Target, the Yersinia pathogenicity island chaperone protein SpiC: MLEILKIQPLIRNVDLSDANIMSFTLNGLPAKAINYGHSICIGFVFIEKKMISDSVVHHISLMLVALEDTQDFALQIERDYWWLWYRHTPDERNSIDNERQRLSIELERIHSFIQILNSFEITINAPEVRISTKRKTDAHRVVS

Starting antibody Fv: VH: QVQLQESGPGLVKPSETLSLTCTVSGFSVSSYAVHWVRQAPGKGLEWLGVIGADGKTDYNTPFTSRLTISVDTSKNQFSLKLSSVTAADTAVYYCARLGRFLLDHWGQGTLVTVSS VL: EIVLTQSPDFQSVTPKEKVTITCRASQSVFHFLHWYQQKPDQSPKLLIKHAATLLSGIPSRFSGSGSGTDFTLTINSLEAEDAATYYCQQDDEEPYTFGQGTKLEIK

Computed backbone of the complex, before any changes:
């Protein structure tokens, strides 16, 4: 699965020295993929922890659970960064070409989500979640 | 336009407290983290610490007992205080804003000399 | 703390030549390695973020590569204005650290 992911057009600066962990950049952000056998988790840097308050992180976490097109994402803090993770579960019935196409579609979803995050003004002292109210016209990407 | 500018006394006596301000424009001090970095003459860059937008601070280990970084939201300023200075603290001091992922804007720097 | 070691410390270079500067980390910093340019009497200027991503407005003759512990800054066809000191910097974990610097001069 990592080898199919490695050849995707959006993935750059690949380091696959570990058999189960691939390091790369996705739209200029540090990212990695971890192969658990039954699934692959794709993570990318969301924001440095000093830039965001716990209350804003809680609002983003609730938004990710509540919205249909973001339920496959989860937040994790690792060292100085909040990461967003996406879980991909291969369908064993699919050909290699079909799985490659599925990954291409999922990477485009991730890429579009990163572009939305990059377009938001995140206010650390804001009393409410501003990211969800400033989402651009990516509503056509609700299908997951 | 995002700008940061350091200011403070150019000369501080040994054992006294070095006190600097970083005046910012183009952004709110309550919305961004700011880092302090110094550079001794002819030497490389040394990270001192950070104040997050939530007001929490982290300091480089050698400075934990001497360094205080703070923010004044009413003046849109950050401050640095370094107590018990010696000649080894002579340096150009920079404040730098943490953008979404990186130190994207730096001040011009201010030279502080520690001398009798 | 993570030590960053640059090579070389100093290089005198003819214009139009290719220049390579390396940075080695004492432990993996993943992609959290950045390159700065500092001209005399100026503050550092960020050139490359996350090992390989060129900042807007930086000439395409600059490029970066690497992950983990070994990183490279490359200047293809050096220009006179590139005479400066170059630093690598990591922000994988605190304390954030810088390499000792590489000074480039034009012959």

Binder residues are always marked heavy or light, and all others belong to SpiC. Numbering runs sequentially along each chain rather than following an antibody scheme. Every structure and binding effect here is computed, not measured.

The site spans several strands and their neighbouring loops and helices. In the starting model, light CDR1 covers the surface around Pro30, while light CDR3 meets Arg79 and Tyr81. Heavy CDR3 lies against a hydrophobic patch of Leu29, Val45, Phe46 and Ile47, and heavy CDR2 engages Lys50.

## Round 1: light A52Q

Against the starting design, the light A52Q variant is predicted to bind more weakly. Light Ala52, in CDR2, rests against Asn13. The glutamine variant cannot be placed reliably, so crowding by the longer side chain is only a guess. Alanine stays.

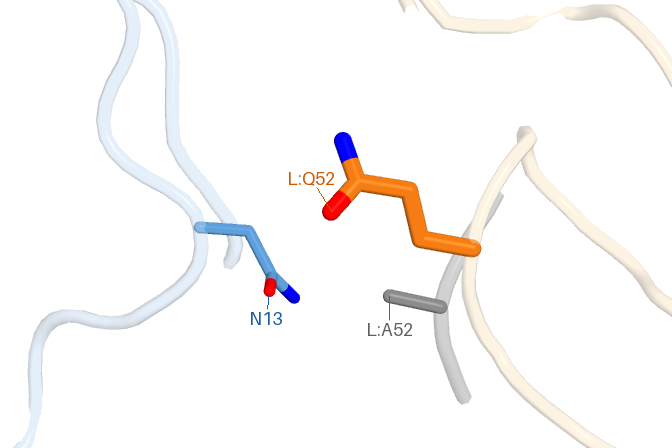
Light A52Q beside Asn13, with the old side chain gray, the new one orange and target residues blue. Only one of the repeated predictions is pictured each time, with dashes for its possible hydrogen bonds; a bond that most other predictions lack is treated as absent in the text.

## Round 2: heavy F101Y

Heavy F101Y is likely a wash. Heavy Phe101, in CDR3, covers Leu29, Val45, Phe46 and Ile47, whereas tyrosine makes no lasting contact, perhaps because its hydroxyl suits this greasy patch poorly. Shifts elsewhere, including a new salt bridge from heavy Lys56 to Asp54, may compensate. The substitution is not kept.

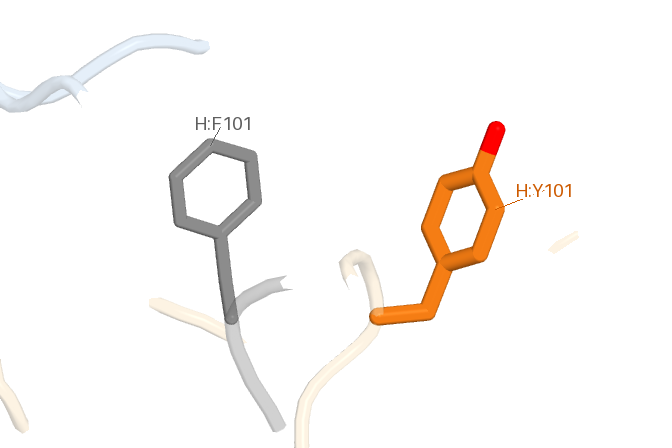
Heavy F101Y, with the old binder overlaid on the new pose and no target residue near enough to draw.

## Round 3: light D91S

Introduced into this binder, light D91S is a predicted improvement. At this CDR3 position, aspartate and serine both hydrogen-bond to Tyr81 through backbone and side chain, so the contacts don't explain the gain. Possibly a small neutral residue costs less to bury than a carboxylate. Serine carries forward.

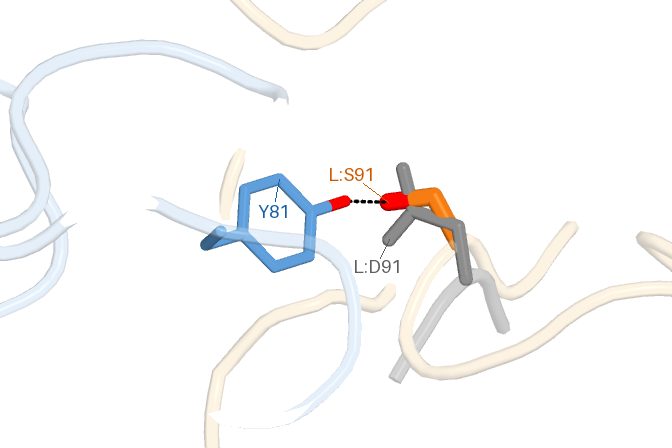
Light D91S next to target Tyr81.

## Round 4: light F32R

If light F32R is tested, it should come out far behind the best design so far. Light Phe32, in CDR1, nestles among Pro30, Val45 and Tyr81. The arginine variant yields no trustworthy bound structure, but trading a ring for a charge in such nonpolar surroundings is plausibly expensive. Phenylalanine stays.

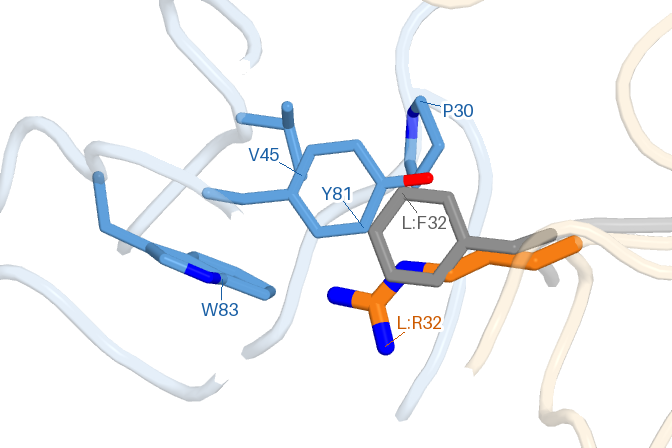
Light F32R among target Pro30, Val45, Tyr81 and Trp83.

## Round 5: heavy G52P

With heavy G52P, binding is expected to stay level with the best design so far. Glycine at this CDR2 position only grazes Lys50. Proline sits against it, and heavy Val50 also comes into contact with that lysine. The extra packing brings no clear benefit, so glycine remains.

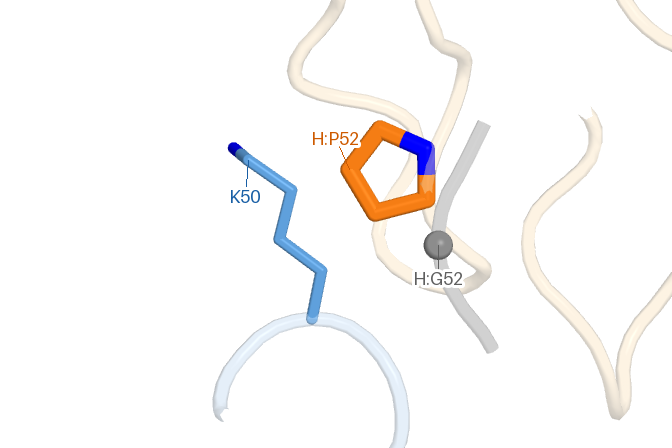
Heavy G52P beside target Lys50.

## Round 6: light F30E

Compared with the best design so far, the light F30E variant is predicted to bind tighter. The CDR1 phenylalanine lies against Ser23, Pro30, Lys32 and Trp83. Glutamate instead forms salt bridges with Lys32 and Arg79, while light Phe32 picks up contact with Trp83. An acid probably complements this basic part of the site better than a ring does. It is kept alongside light D91S.

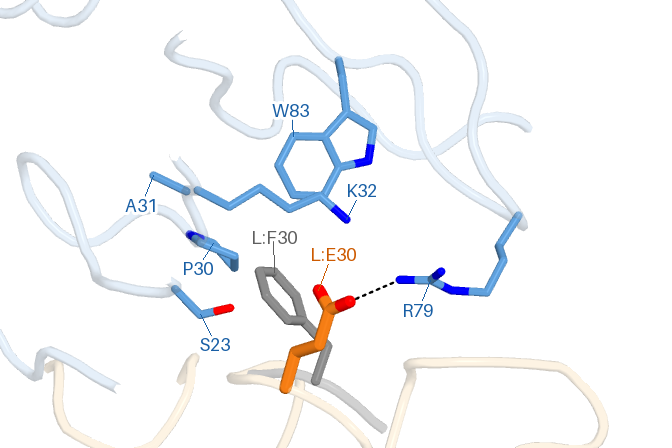
Light F30E with target Ser23, Pro30, Lys32, Arg79 and Trp83.

## Round 7: heavy R100T/light A52N

Heavy R100T/light A52N likely makes little difference. Heavy Arg100, in CDR3, hydrogen-bonds to the backbone of Phe46 and Leu117, whereas threonine touches and hydrogen-bonds to Glu48. Light Asn52 makes fuller contact with Asn13 than the alanine now does, and heavy Leu98 loses Met51. A gain from one substitution could be hiding a loss from the other. Neither is kept.

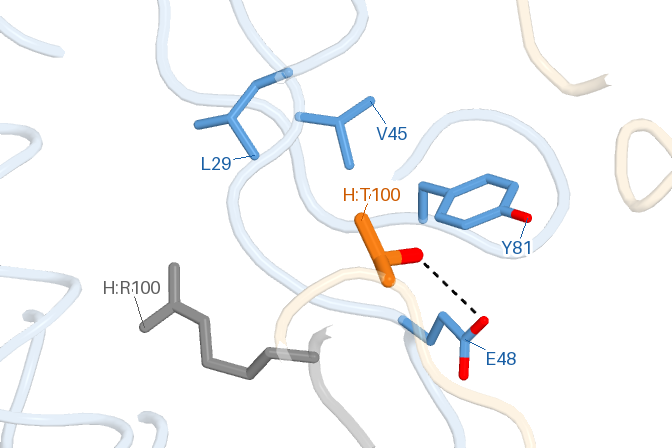
Heavy R100T near target Leu29, Val45, Glu48 and Tyr81, with the old binder overlaid on the new pose.

## Round 8: heavy S31Y

In this binder, heavy S31Y is modelled as a neutral change. The CDR1 serine only brushes Met51 and Asn125, and tyrosine reaches over to Thr123. That contact may be too peripheral to bury much of the ring. Serine stays.

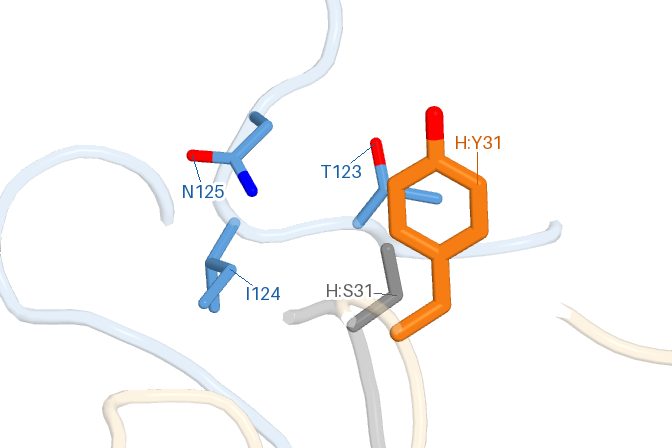
Heavy S31Y beside target Thr123, Ile124 and Asn125.

## Round 9: heavy S31R/Y32S

Put to the test, heavy S31R/Y32S should finish level with the best design so far. Heavy Arg31 goes beyond serine's glancing contacts, lying along Ile124 and hydrogen-bonding to its backbone. Next door, the contact between heavy Tyr32 and Met51 disappears, leaving a serine that just skims Asn125. The effects may cancel, or both may be small. The pair is set aside.

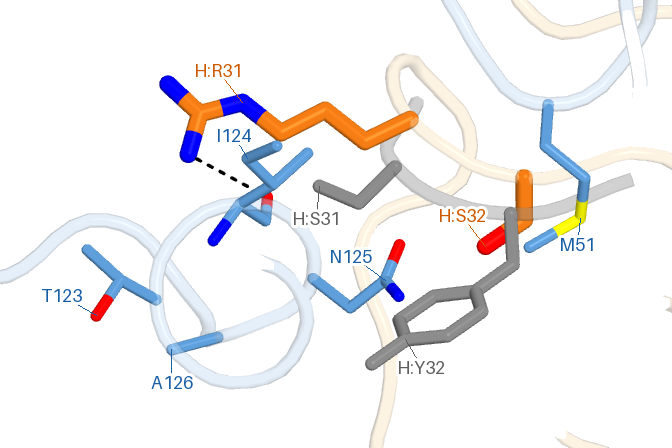
Heavy S31R/Y32S with target Met51, Thr123, Ile124 and Asn125.

## Round 10: light H31M

With light H31M in place, binding is expected to fall sharply relative to the best design so far. Light His31, in CDR1, hydrogen-bonds to the Asn13 backbone and fits against Ser23, Phe24, Thr25 and Pro30. Methionine touches much the same surface but loses Thr25 and the hydrogen bond. This suggests that a flexible nonpolar chain cannot stand in for a flat ring with a well-aimed polar group. Histidine stays.

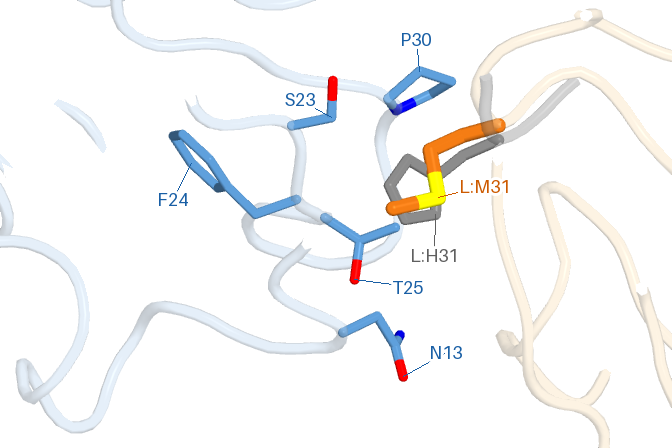
Light H31M against target Asn13, Ser23, Phe24, Thr25 and Pro30.

## Round 11: heavy S31H

The heavy S31H variant and the best design so far are predicted to bind about equally. Histidine leans on Asn125, which serine scarcely reaches. As with tyrosine, added contact along this stretch seems to be worth little, and serine is retained.

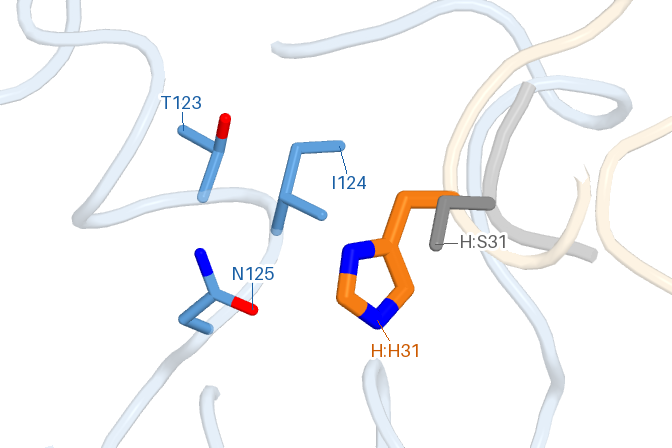
Heavy S31H near target Thr123, Ile124 and Asn125.

## Round 12: light E30D

Light E30D is likely an even trade. The shorter aspartate gives up glutamate's salt bridges and makes only marginal contact with Ser23, Lys32 and Arg79. The gain in round 6 may therefore owe more to nearby negative charge, or to removing the ring, than to exact ion pairing. Glutamate remains.

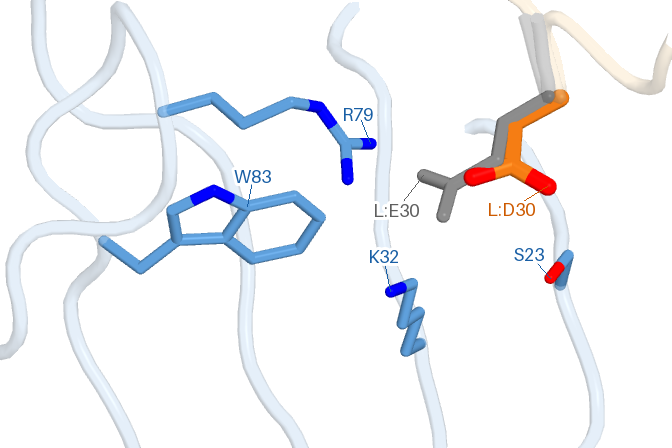
Light E30D with target Ser23, Lys32, Arg79 and Trp83.

## Round 13: heavy A53V

Added to this binder, heavy A53V is computed to improve binding. The main-chain hydrogen bond between this CDR2 position and Lys50 survives, and valine adds contact with Met51 and Ile52. Its branched side chain probably buries more hydrophobic surface without disturbing that bond. It joins light F30E/D91S.

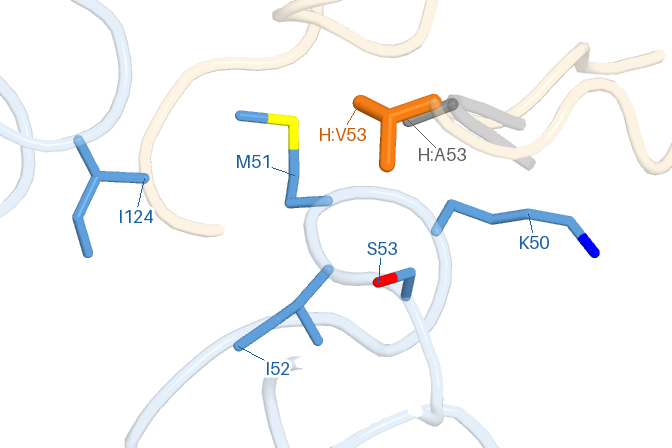
Heavy A53V beside target Lys50, Met51 and Ile52.

## Round 14: light D92F

If tested, light D92F should roughly match the best design so far. The CDR3 aspartate forms a salt bridge with Arg79, while phenylalanine lies against that arginine instead. Both keep a backbone hydrogen bond to it. Aromatic rings can pair favorably with arginine, so one interaction may simply replace another. Aspartate stays.

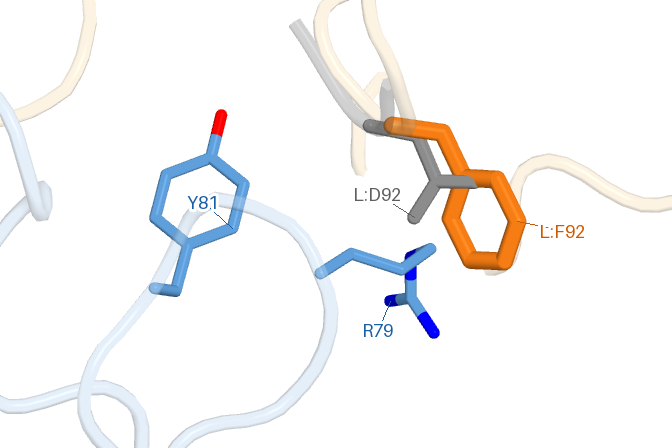
Light D92F next to target Arg79 and Tyr81.

## Round 15: heavy Y32L

For heavy Y32L, binding is expected to hold about steady against the best design so far. Tyrosine rests on Met51, but leucine finds no consistent partner. Heavy Phe101 also trades Val45 and Phe46 for Asn118. The contacts don't explain why these losses cost so little. Tyrosine is retained.

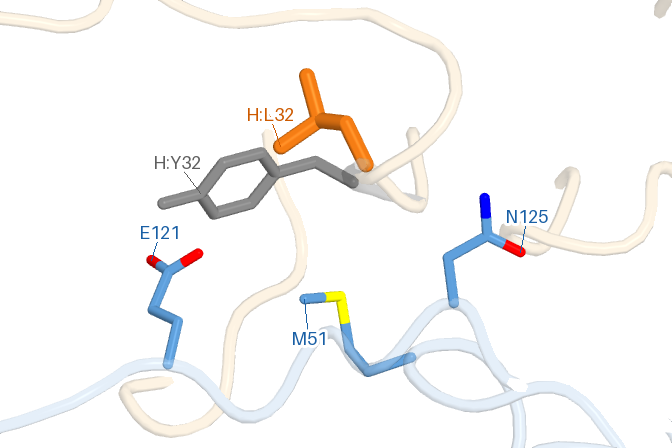
Heavy Y32L near target Met51, Glu121 and Asn125.

## Round 16: heavy F101L/light S91G

Versus the best design so far, the heavy F101L/light S91G variant is predicted to bind tighter. Heavy Leu101 keeps Val45, Ile47 and Tyr81, lets go of Leu29 and Phe46, and gains a hydrogen bond from its backbone to Tyr81. Light Gly91 loses serine's side-chain bond to Tyr81 but keeps the backbone one.

Nearby, heavy Arg100 gains contact with Ile47 and a main-chain hydrogen bond with Glu48, and over in CDR1 heavy Ser31 bonds to Asn125. The smaller side chains may let the CDR3 loops settle more snugly, though neither substitution can be credited alone. Both are kept.

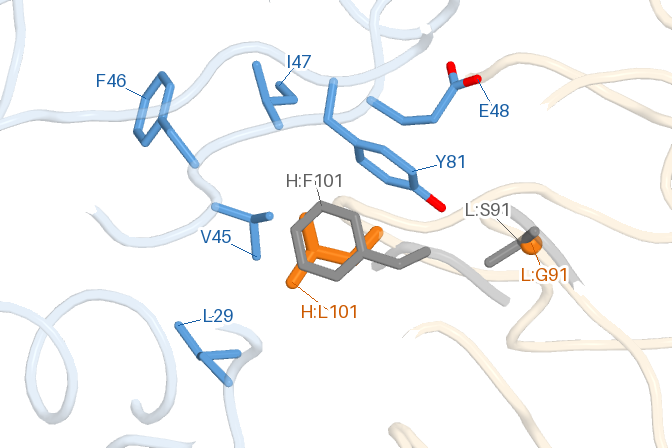
Heavy F101L/light S91G with target Leu29, Val45, Phe46, Ile47, Glu48 and Tyr81.

## What SpiC wants from a binder

The best design overall carries heavy A53V/F101L and light F30E/D91G. It is predicted to bind far better than the start, with a confidently modelled interface.

Its sequence: VH: QVQLQESGPGLVKPSETLSLTCTVSGFSVSSYAVHWVRQAPGKGLEWLGVIGVDGKTDYNTPFTSRLTISVDTSKNQFSLKLSSVTAADTAVYYCARLGRLLLDHWGQGTLVTVSS VL: EIVLTQSPDFQSVTPKEKVTITCRASQSVEHFLHWYQQKPDQSPKLLIKHAATLLSGIPSRFSGSGSGTDFTLTINSLEAEDAATYYCQQGDEEPYTFGQGTKLEIK

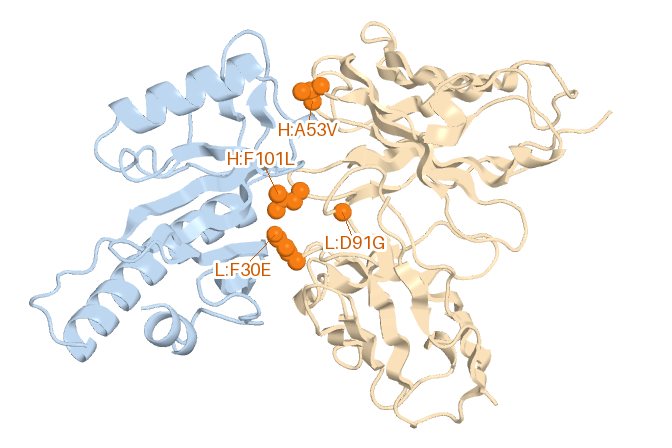
The whole final complex, with SpiC pale blue, the binder pale orange and side chains that differ from the start as orange spheres.

In light CDR1, the predictions favor an acid at 30 near Lys32 and Arg79, histidine at 31 bonding to the Asn13 backbone, and phenylalanine at 32 against Pro30, Val45 and Tyr81. Around Tyr81, they favor a small uncharged residue at light 91, with glycine doing best in combination with leucine at heavy 101. At heavy 53, they prefer valine, which covers Met51 and Ile52 while preserving the backbone bond to Lys50.

The substitutions tried at heavy 31, 32 and 52 and at light 92 barely move predicted binding, so an extra contact is not in itself a gain. The predictions argue most strongly against arginine at light 32 and methionine at light 31, and also against glutamine at light 52.